# Interface substitutions in an antibody Fv modelled against the ATP synthase epsilon chain

The starting design is an antibody Fv that, in its model, spans the helices and the neighboring strands and loops of the ATP synthase epsilon chain from an Acidobacteriota bacterium. All structures and binding outcomes described here are computational predictions, and none has been measured. Residues are numbered sequentially along each chain, without an antibody numbering scheme.

Target: MSTTTLHLEVITPQRTVLSAQVSDLQFPSLTKGYYGILPTHTPLMTPLNDGIIFFSIGNQKKMVTVFGGFAEVGPERVTILAQESETQEQIDFNAAELEYEQALKLLKDSPNEDSVRTAQTLLDRARIRMECSGRTHSR

Starting design: VH: QVQLVQSGAEVAKPGTSVKLSCKASGYTFTDFNMQWVKQRPGQGLEWIGTIHPGEGYIGYAQKFQGKATLTADKSSKTVYMHLSSLASEDSAVYYCARESDVPGDGLAYWGQGTSVTVSS VL: DIVMTQSHLSMSTSLGDPVSITCKASQDIPPLLAWYQQKPGQSPRRLIYSASFRDIGVPDRFTGSGAGTDFTFTISSVQAEDLAVYYCQQLFSIPHTFGGGTKLEIK

Computed backbone of the complex, before any changes:
Amino acid sequence: MSTTTLHLEVITPQRTVLSAQVSDLQFPSLTKGYYGILPTHTPLMTPLNDGIIFFSIGNQKKMVTVFGGFAEVGPERVTILAQESETQEQIDFNAAELEYEQALKLLKDSPNEDSVRTAQTLLDRARIRMECSGRTHSR
Amino acid sequence: QVQLVQSGAEVAKPGTSVKLSCKASGYTFTDFNMQWVKQRPGQGLEWIGTIHPGEGYIGYAQKFQGKATLTADKSSKTVYMHLSSLASEDSAVYYCARESDVPGDGLAYWGQGTSVTVSS
Amino acid sequence: DIVMTQSHLSMSTSLGDPVSITCKASQDIPPLLAWYQQKPGQSPRRLIYSASFRDIGVPDRFTGSGAGTDFTFTISSVQAEDLAVYYCQQLFSIPHTFGGGTKLEIK
């Protein structure tokens, strides 16, 4: 099947984070890990795990975060609804790095399973933001 | 604490089958993929397949299609792998491993492994 | 299927020396790559996820790097307890293939 591009929108309650014609779209599905989307894909609605959506605009590889998200896949478009989302360019790497270090400390100091789970979520989201920024962290 | 406890070692004759189990505890069983990995003596790790007990999704590496069958029992929080038509190349240690909280981060928790020996 | 290649089946090094283990993907992948350590007689243990992030409790001497097709796992100062086989795994597409493993020997 010959495919070129589809329309990707990523929307939060506050704003449209991204609206573009894209190719090579991959998102973190709840059950299958990363799930590749081609133009004319069979309609699909699925919740997303927290993670990074990978795509291309022309020859340029791009990333956008999705936290608390859901995908609606149609034949010519994909709509991502997320509680929080940032493009690669929107991420403040230094802030995300600080959040990561704070979450590590919180995880080590957590007294029970509920606070461990909360700290793990914070850690994962901070790490995802750091990776999406395209900058390297080795801590 | 997440724990994966696998069934005991198996010795089987060629052409027979065996069913291995992996009992999970310490997390919501239906929320995460459980994956299976093969390791022949002195050799590397091979990815077999994945099962999502909640949604029922099952995926296999092509090499194991028809050889391995994954099932899950929600009430006992146990994943099973059935190996059919056993041959000498099926002698290996088989691991179950739970997927990380974030997809793409790999296998965070591993069972202790079950040894299968196919002897003529 | 994405083939993950670890070009060295074994490497020998001295205590305190650095060592680097490589893993090459048969195509470009996002940094959805993990590194595992398997000590003799034990189950694998994840050390690195997302190519460069250490798992909780993993010593600072273990690092991961790389992008595209070329990924590297480095031990900055090898310790006696690092005797193990090290595997990479790509998590981008099913099947989630492993590299062939690199055995680290300490002399």

CDR-H1 and CDR-H2 meet the target loop bearing Thr31 and Lys32. CDR-H3 reaches target Asn49 and the helical residues Asp124, Arg127 and Ile128, while CDR-L2 lies along the helices around target Tyr100, Arg127 and Glu131. CDR-L1 and CDR-L3 rest on the target's strand residues Gln26, Tyr34, Phe54 and Lys61.

## 1. VL S50Q and R54Q

Together, the CDR-L2 substitutions S50Q and R54Q are strongly disfavored by the calculation. In the starting design, VL Ser50 hydrogen-bonds to target Arg127 and Glu131, whereas VL Arg54 only grazes target Tyr100 and Arg139. The variant cannot be placed reliably. Glutamine may be too long for the serine's site, although either substitution could be responsible.

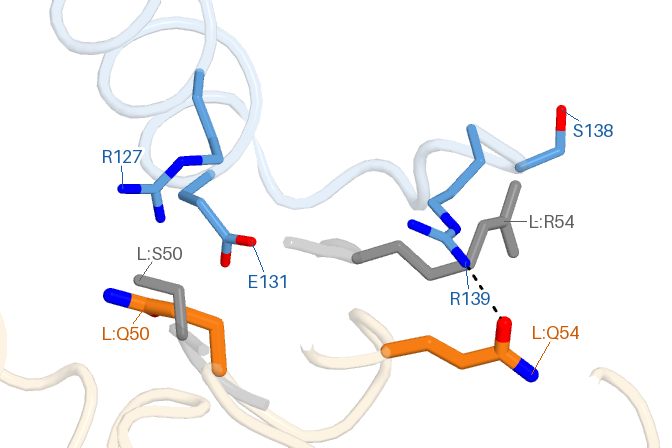
VL S50Q and R54Q with target Arg127, Glu131, Ser138 and Arg139, showing old side chains in gray, new ones in orange and target residues in blue. Throughout, dashed lines are the polar contacts of just the one model drawn; the text goes by what most predictions agree on, which may be fewer bonds.

## 2. VH V102N

V102N in CDR-H3 is predicted to diminish binding sharply. VH Val102 lies against target Asp124 and Ile128, and with asparagine no dependable binding mode emerges. The two side chains are similar in size, which suggests that the surface beside the isoleucine needs a nonpolar partner.

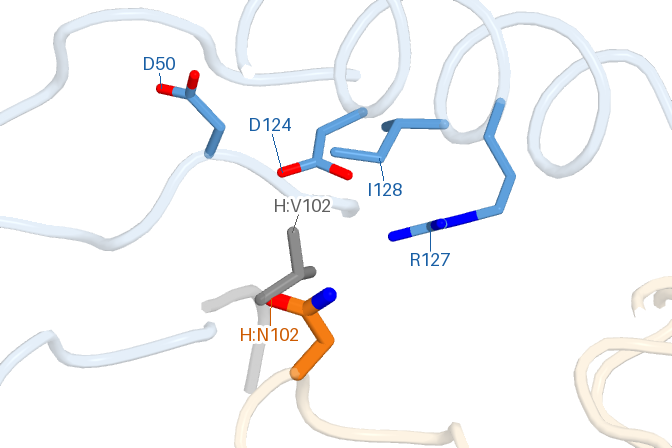
VH V102N with target Asp50, Asp124, Arg127 and Ile128.

## 3. VL F53R

With F53R in CDR-L2, the modelled interface deteriorates severely. The ring of VL Phe53 nestles among target Tyr100, Arg127, Met130 and His137, but the arginine variant's placement is uncertain. Arginine probably forfeits this aromatic packing while bringing a positive charge close to target Arg127.

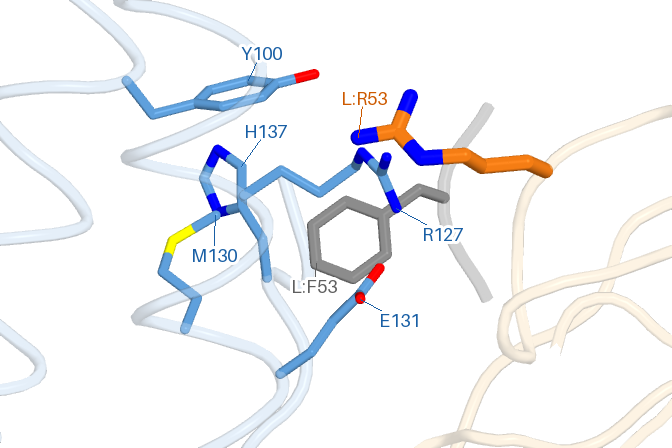
VL F53R with target Tyr100, Arg127, Met130, Glu131 and His137.

## 4. VL L32M and S52F

Combining L32M in CDR-L1 with S52F in CDR-L2 is predicted to be highly deleterious. Beforehand, VL Leu32 rests on target Tyr34 and VL Ser52 brushes target His137. No trustworthy complex is obtained afterward. A phenyl ring could crowd the histidine, and flexible methionine could fit the tyrosine less well, but the effects cannot be separated.

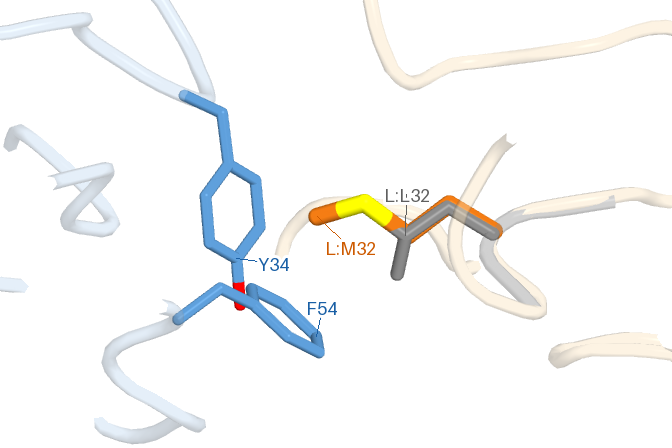
VL L32M, laid onto the earlier design's pose, with target Tyr34 and Phe54.

## 5. VL L32Y and F53Y

The calculation disfavors the pairing of L32Y with F53Y. The first puts a larger ring where VL Leu32 meets target Tyr34, and the second adds a hydroxyl where VL Phe53 contacts target Tyr100, Arg127, Met130 and His137. Either might disturb a close fit, but the variant's position is too uncertain to tell.

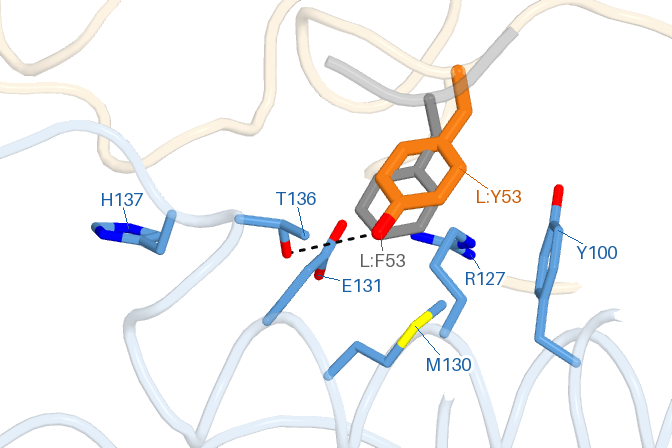
VL F53Y with target Tyr100, Arg127, Met130, Glu131 and His137.

## 6. VL L32Y and R54I

When L32Y is joined instead by R54I, predicted binding diminishes. VL Tyr32 keeps the leucine's contact with target Tyr34, adds a hydrogen bond to it and reaches target Phe54. VL Ile54 leans on target Arg139, which the arginine only skimmed.

Elsewhere, target Glu131 trades contact with VL Pro31 for VL Phe53, and VL Ser50 loses its hydrogen bond to target Arg127. Local gains may therefore come at the cost of shifting neighboring residues. The starting design remains the best design so far.

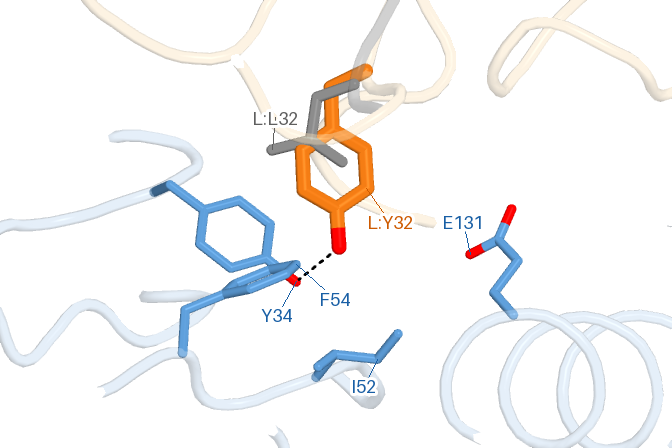
VL L32Y with target Tyr34, Ile52, Phe54 and Glu131.

## 7. VH D101N and VL P31L

D101N in CDR-H3 and P31L in CDR-L1 are jointly predicted to boost binding. VH Asp101 sits near the likewise negative target Asp124, whereas the neutral asparagine makes only glancing contact with it and with target Asn49 and Gln120. VL Leu31 preserves the proline's contact with target Glu131, and VH Pro103 now also meets target Pro28 and Gly33.

Relief of charge repulsion is a plausible explanation, though the leucine may contribute. Both substitutions are carried forward.

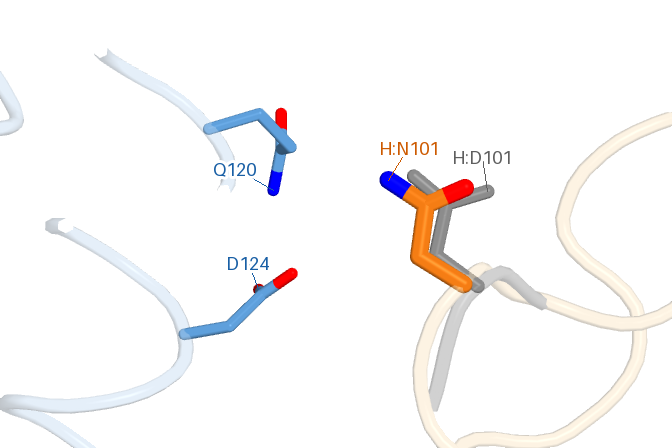
VH D101N with target Gln120 and Asp124.

## 8. VH Y57R and VL L32F

Relative to the new best design so far, Y57R in CDR-H2 plus L32F is heavily disfavored by the calculation. VH Tyr57 lies against target Lys32, but the arginine contacts target Thr31 instead, perhaps repelled by the lysine. VL Phe32 touches target Tyr34 and Phe54, as the leucine does by this stage. These modest differences do not readily explain so large a decline.

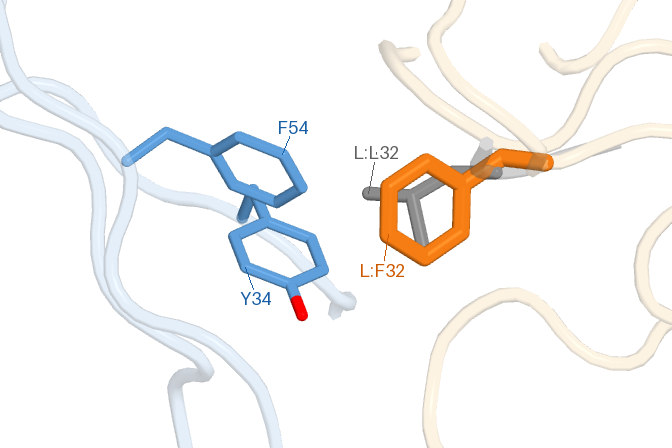
VL L32F with target Tyr34 and Phe54.

## 9. VH Y57Q and VL I94R

With Y57Q and the CDR-L3 substitution I94R, the modelled interface improves. VH Gln57 retains the tyrosine's contact with target Lys32. VL Ile94 scarcely reaches that lysine, whereas the longer arginine lies along it and hydrogen-bonds to the backbone of target Thr31. This bond may account for the gain, although neither substitution is tested alone. Both are retained.

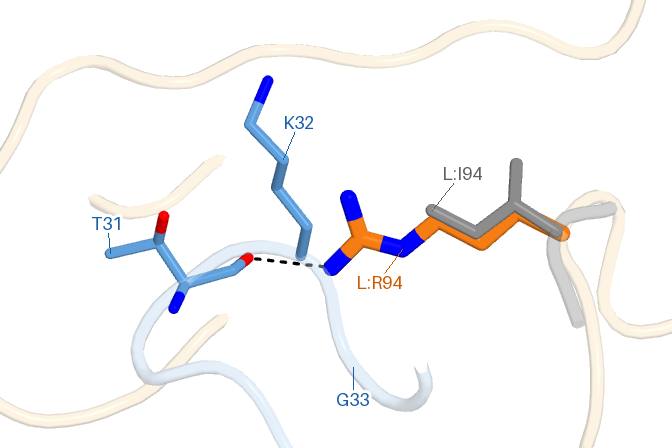
VL I94R with target Thr31, Lys32 and Gly33.

## 10. VH N101F and P103L

The CDR-H3 pair N101F and P103L is predicted to be neutral. In place of the asparagine's faint contacts, VH Phe101 forms a hydrogen bond to target Asn49 through its own backbone. VH Leu103 covers target Pro28, Gly33 and Tyr34 as well as the Asn49 contacted by the proline.

However, VH His52 leaves target Thr31, and VL Arg94 loses its hold on target Thr31 and Lys32. Gains and losses appear to cancel, and the pair is not kept.

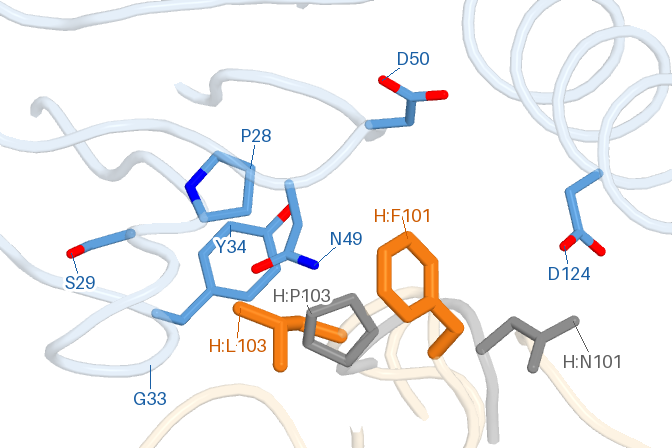
VH N101F and P103L with target Pro28, Gly33, Tyr34, Asn49 and Asp124.

## 11. VL Y49R and F53H

Introducing Y49R in the framework alongside F53H is predicted to diminish binding greatly. VL Tyr49 and Phe53 both lie against target Arg127, with the phenylalanine also touching target Met130, Glu131 and His137. The variant finds no convincing orientation. Aromatic rings suit an arginine's flat, charged end, so replacing one with a like charge and the other with a smaller, more polar ring probably undermines this site.

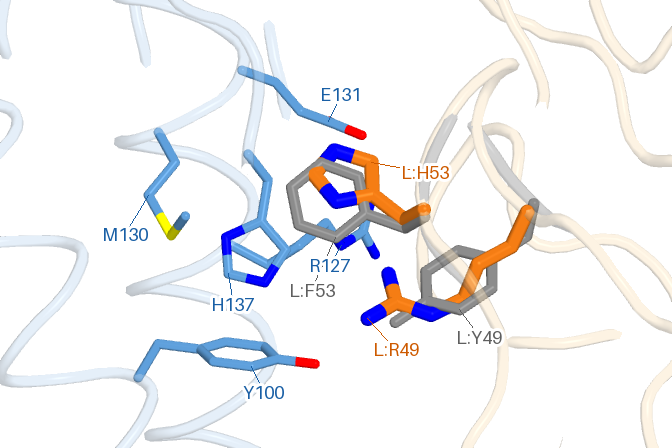
VL Y49R and F53H, laid onto the earlier design's pose, with target Tyr100, Arg127, Met130, Glu131 and His137.

## 12. VH N101R

On its own, N101R is predicted to be beneficial and is carried forward. VH Asn101 lightly touches target Gln120 and Asp124, and the arginine merely grazes target Asn49, so direct contacts do not explain the gain. Longer-range attraction to the acidic target residues Asp50 and Asp124 is possible, but no salt bridge appears.

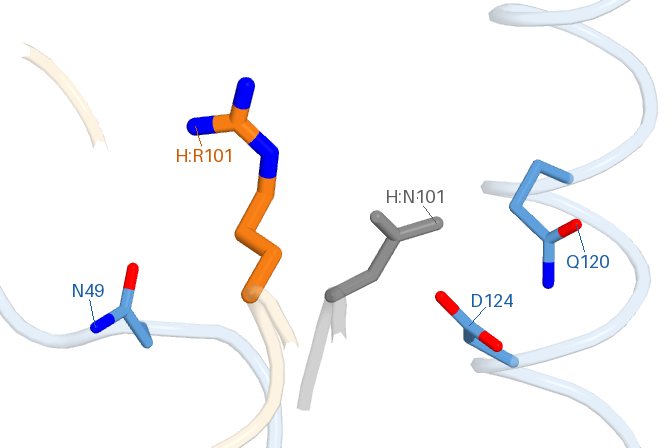
VH N101R with target Asn49, Gln120 and Asp124.

## 13. VH E55I

The modelled interface deteriorates with E55I in CDR-H2. VH Ile55 keeps the glutamate's contact with target Thr31 and adds target Leu30. Yet VH Asn33 loses its hydrogen bond to the backbone of that threonine, VH His52 loses contact with it, and VH Arg101 approaches the positive target Arg117. The branched side chain seems to unsettle the polar arrangement around this target loop.

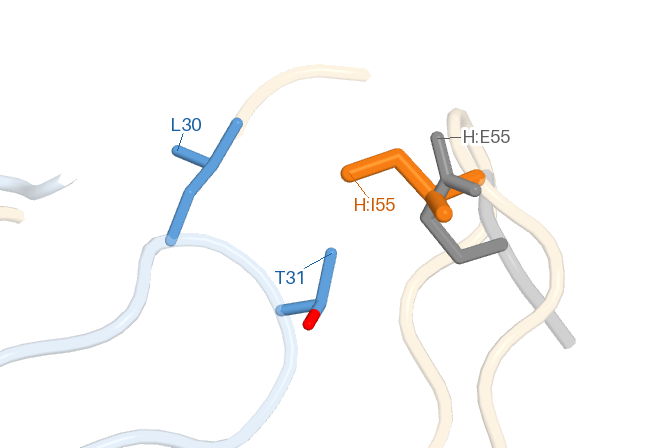
VH E55I with target Leu30 and Thr31.

## 14. VL F92I and H96Y

F92I and H96Y, both in CDR-L3, are together favored by the calculation. VL Ile92 maintains the phenylalanine's contact with target Gln26 and adds target Tyr34. VL Tyr96 just reaches target Lys32 and Gly33, where the histidine has no consistent partner.

In CDR-H3, VH Arg101 gains a hydrogen bond from its backbone to target Asn49, and VH Asp105 is no longer close to the like-charged target Asp124. The pair may let the whole Fv settle more comfortably, and both substitutions are adopted.

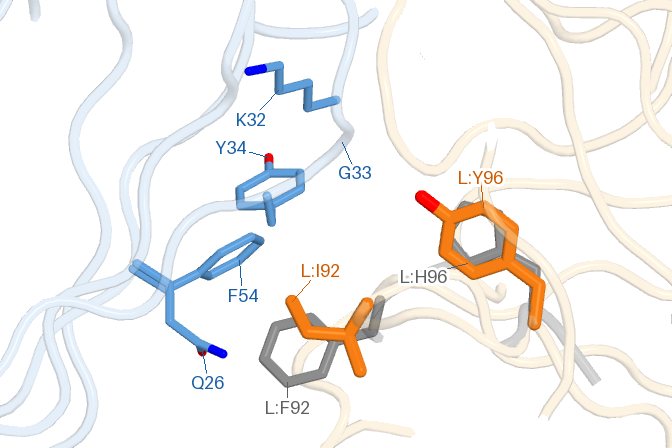
VL F92I and H96Y with target Gln26, Lys32, Gly33, Tyr34 and Phe54.

## 15. VH R101F and VL L32A

Making R101F together with L32A is predicted to be deleterious. VH Phe101 removes a positive charge near target Arg117 but loses the hydrogen bond to target Asn49. VL Ala32 gives up the leucine's contacts with target Tyr34 and Phe54, and VH Asp105 returns toward target Asp124. The lost hydrophobic packing is a likely cost, though giving up the arginine favored in step 12 may also matter.

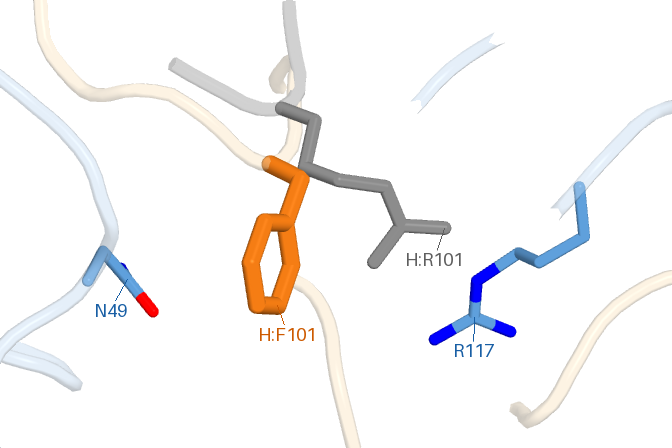
VH R101F with target Asn49 and Arg117.

## 16. VH D31S

D31S in CDR-H1 leaves predicted binding essentially unchanged. Neither aspartate nor serine at VH position 31 engages the target consistently, which probably explains why removing the charge matters little. The substitution is not kept.

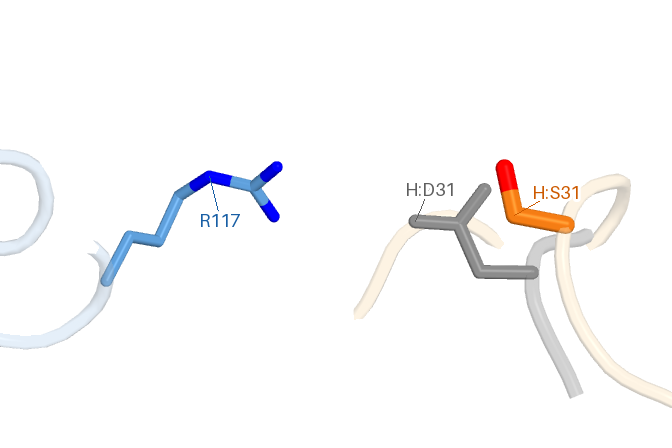
VH D31S with target Arg117.

## The final design and what the predictions favor

The best design overall comes from step 14 and carries VH Y57Q and D101R with VL P31L, F92I, I94R and H96Y. Its interface is modelled with confidence, and its predicted binding is far better than that of the starting design.

Final design: VH: QVQLVQSGAEVAKPGTSVKLSCKASGYTFTDFNMQWVKQRPGQGLEWIGTIHPGEGQIGYAQKFQGKATLTADKSSKTVYMHLSSLASEDSAVYYCARESRVPGDGLAYWGQGTSVTVSS VL: DIVMTQSHLSMSTSLGDPVSITCKASQDIPLLLAWYQQKPGQSPRRLIYSASFRDIGVPDRFTGSGAGTDFTFTISSVQAEDLAVYYCQQLISRPYTFGGGTKLEIK

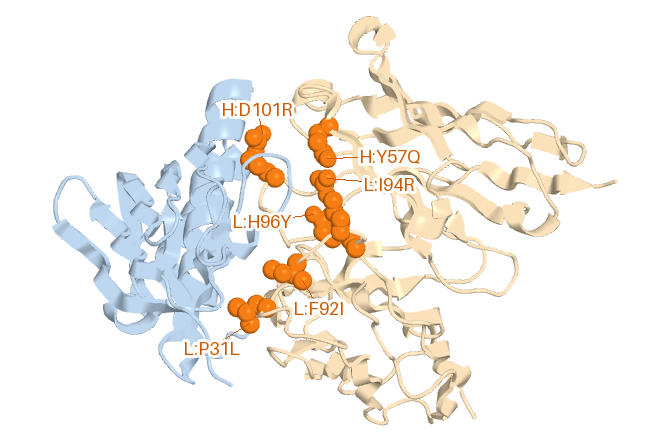
The whole final complex, with the target in pale blue, the binder in pale orange and side chains that differ from the start as orange spheres.

On the target's helices, the predictions favor nonpolar VH Val102 against Ile128 and aromatic VL Phe53 among Tyr100, Arg127 and Met130, the two preferences best supported by single substitutions. VL Tyr49 and VH Asp105 complement target Arg127, and the small VL Ser50 hydrogen-bonds to target Glu131. At VH position 101, arginine is preferred to asparagine, and the original acid near target Asp124 appears best avoided.

On the target's strands, they favor aliphatic residues at VL positions 31, 32 and 92 against Tyr34 and Phe54, with VL Asp28 forming a salt bridge to target Lys61. Every variant replacing VL Leu32 fares worse, although always with a second substitution. Around the target's Thr31–Lys32 loop, they favor the mostly polar set of VH Asn33, His52, Glu55 and Gln57 with VL Arg94.

The predictions argue against placing positive charge beside target Arg127, a polar amide against target Ile128, or a new hydrophobic contact where it disrupts existing hydrogen bonds.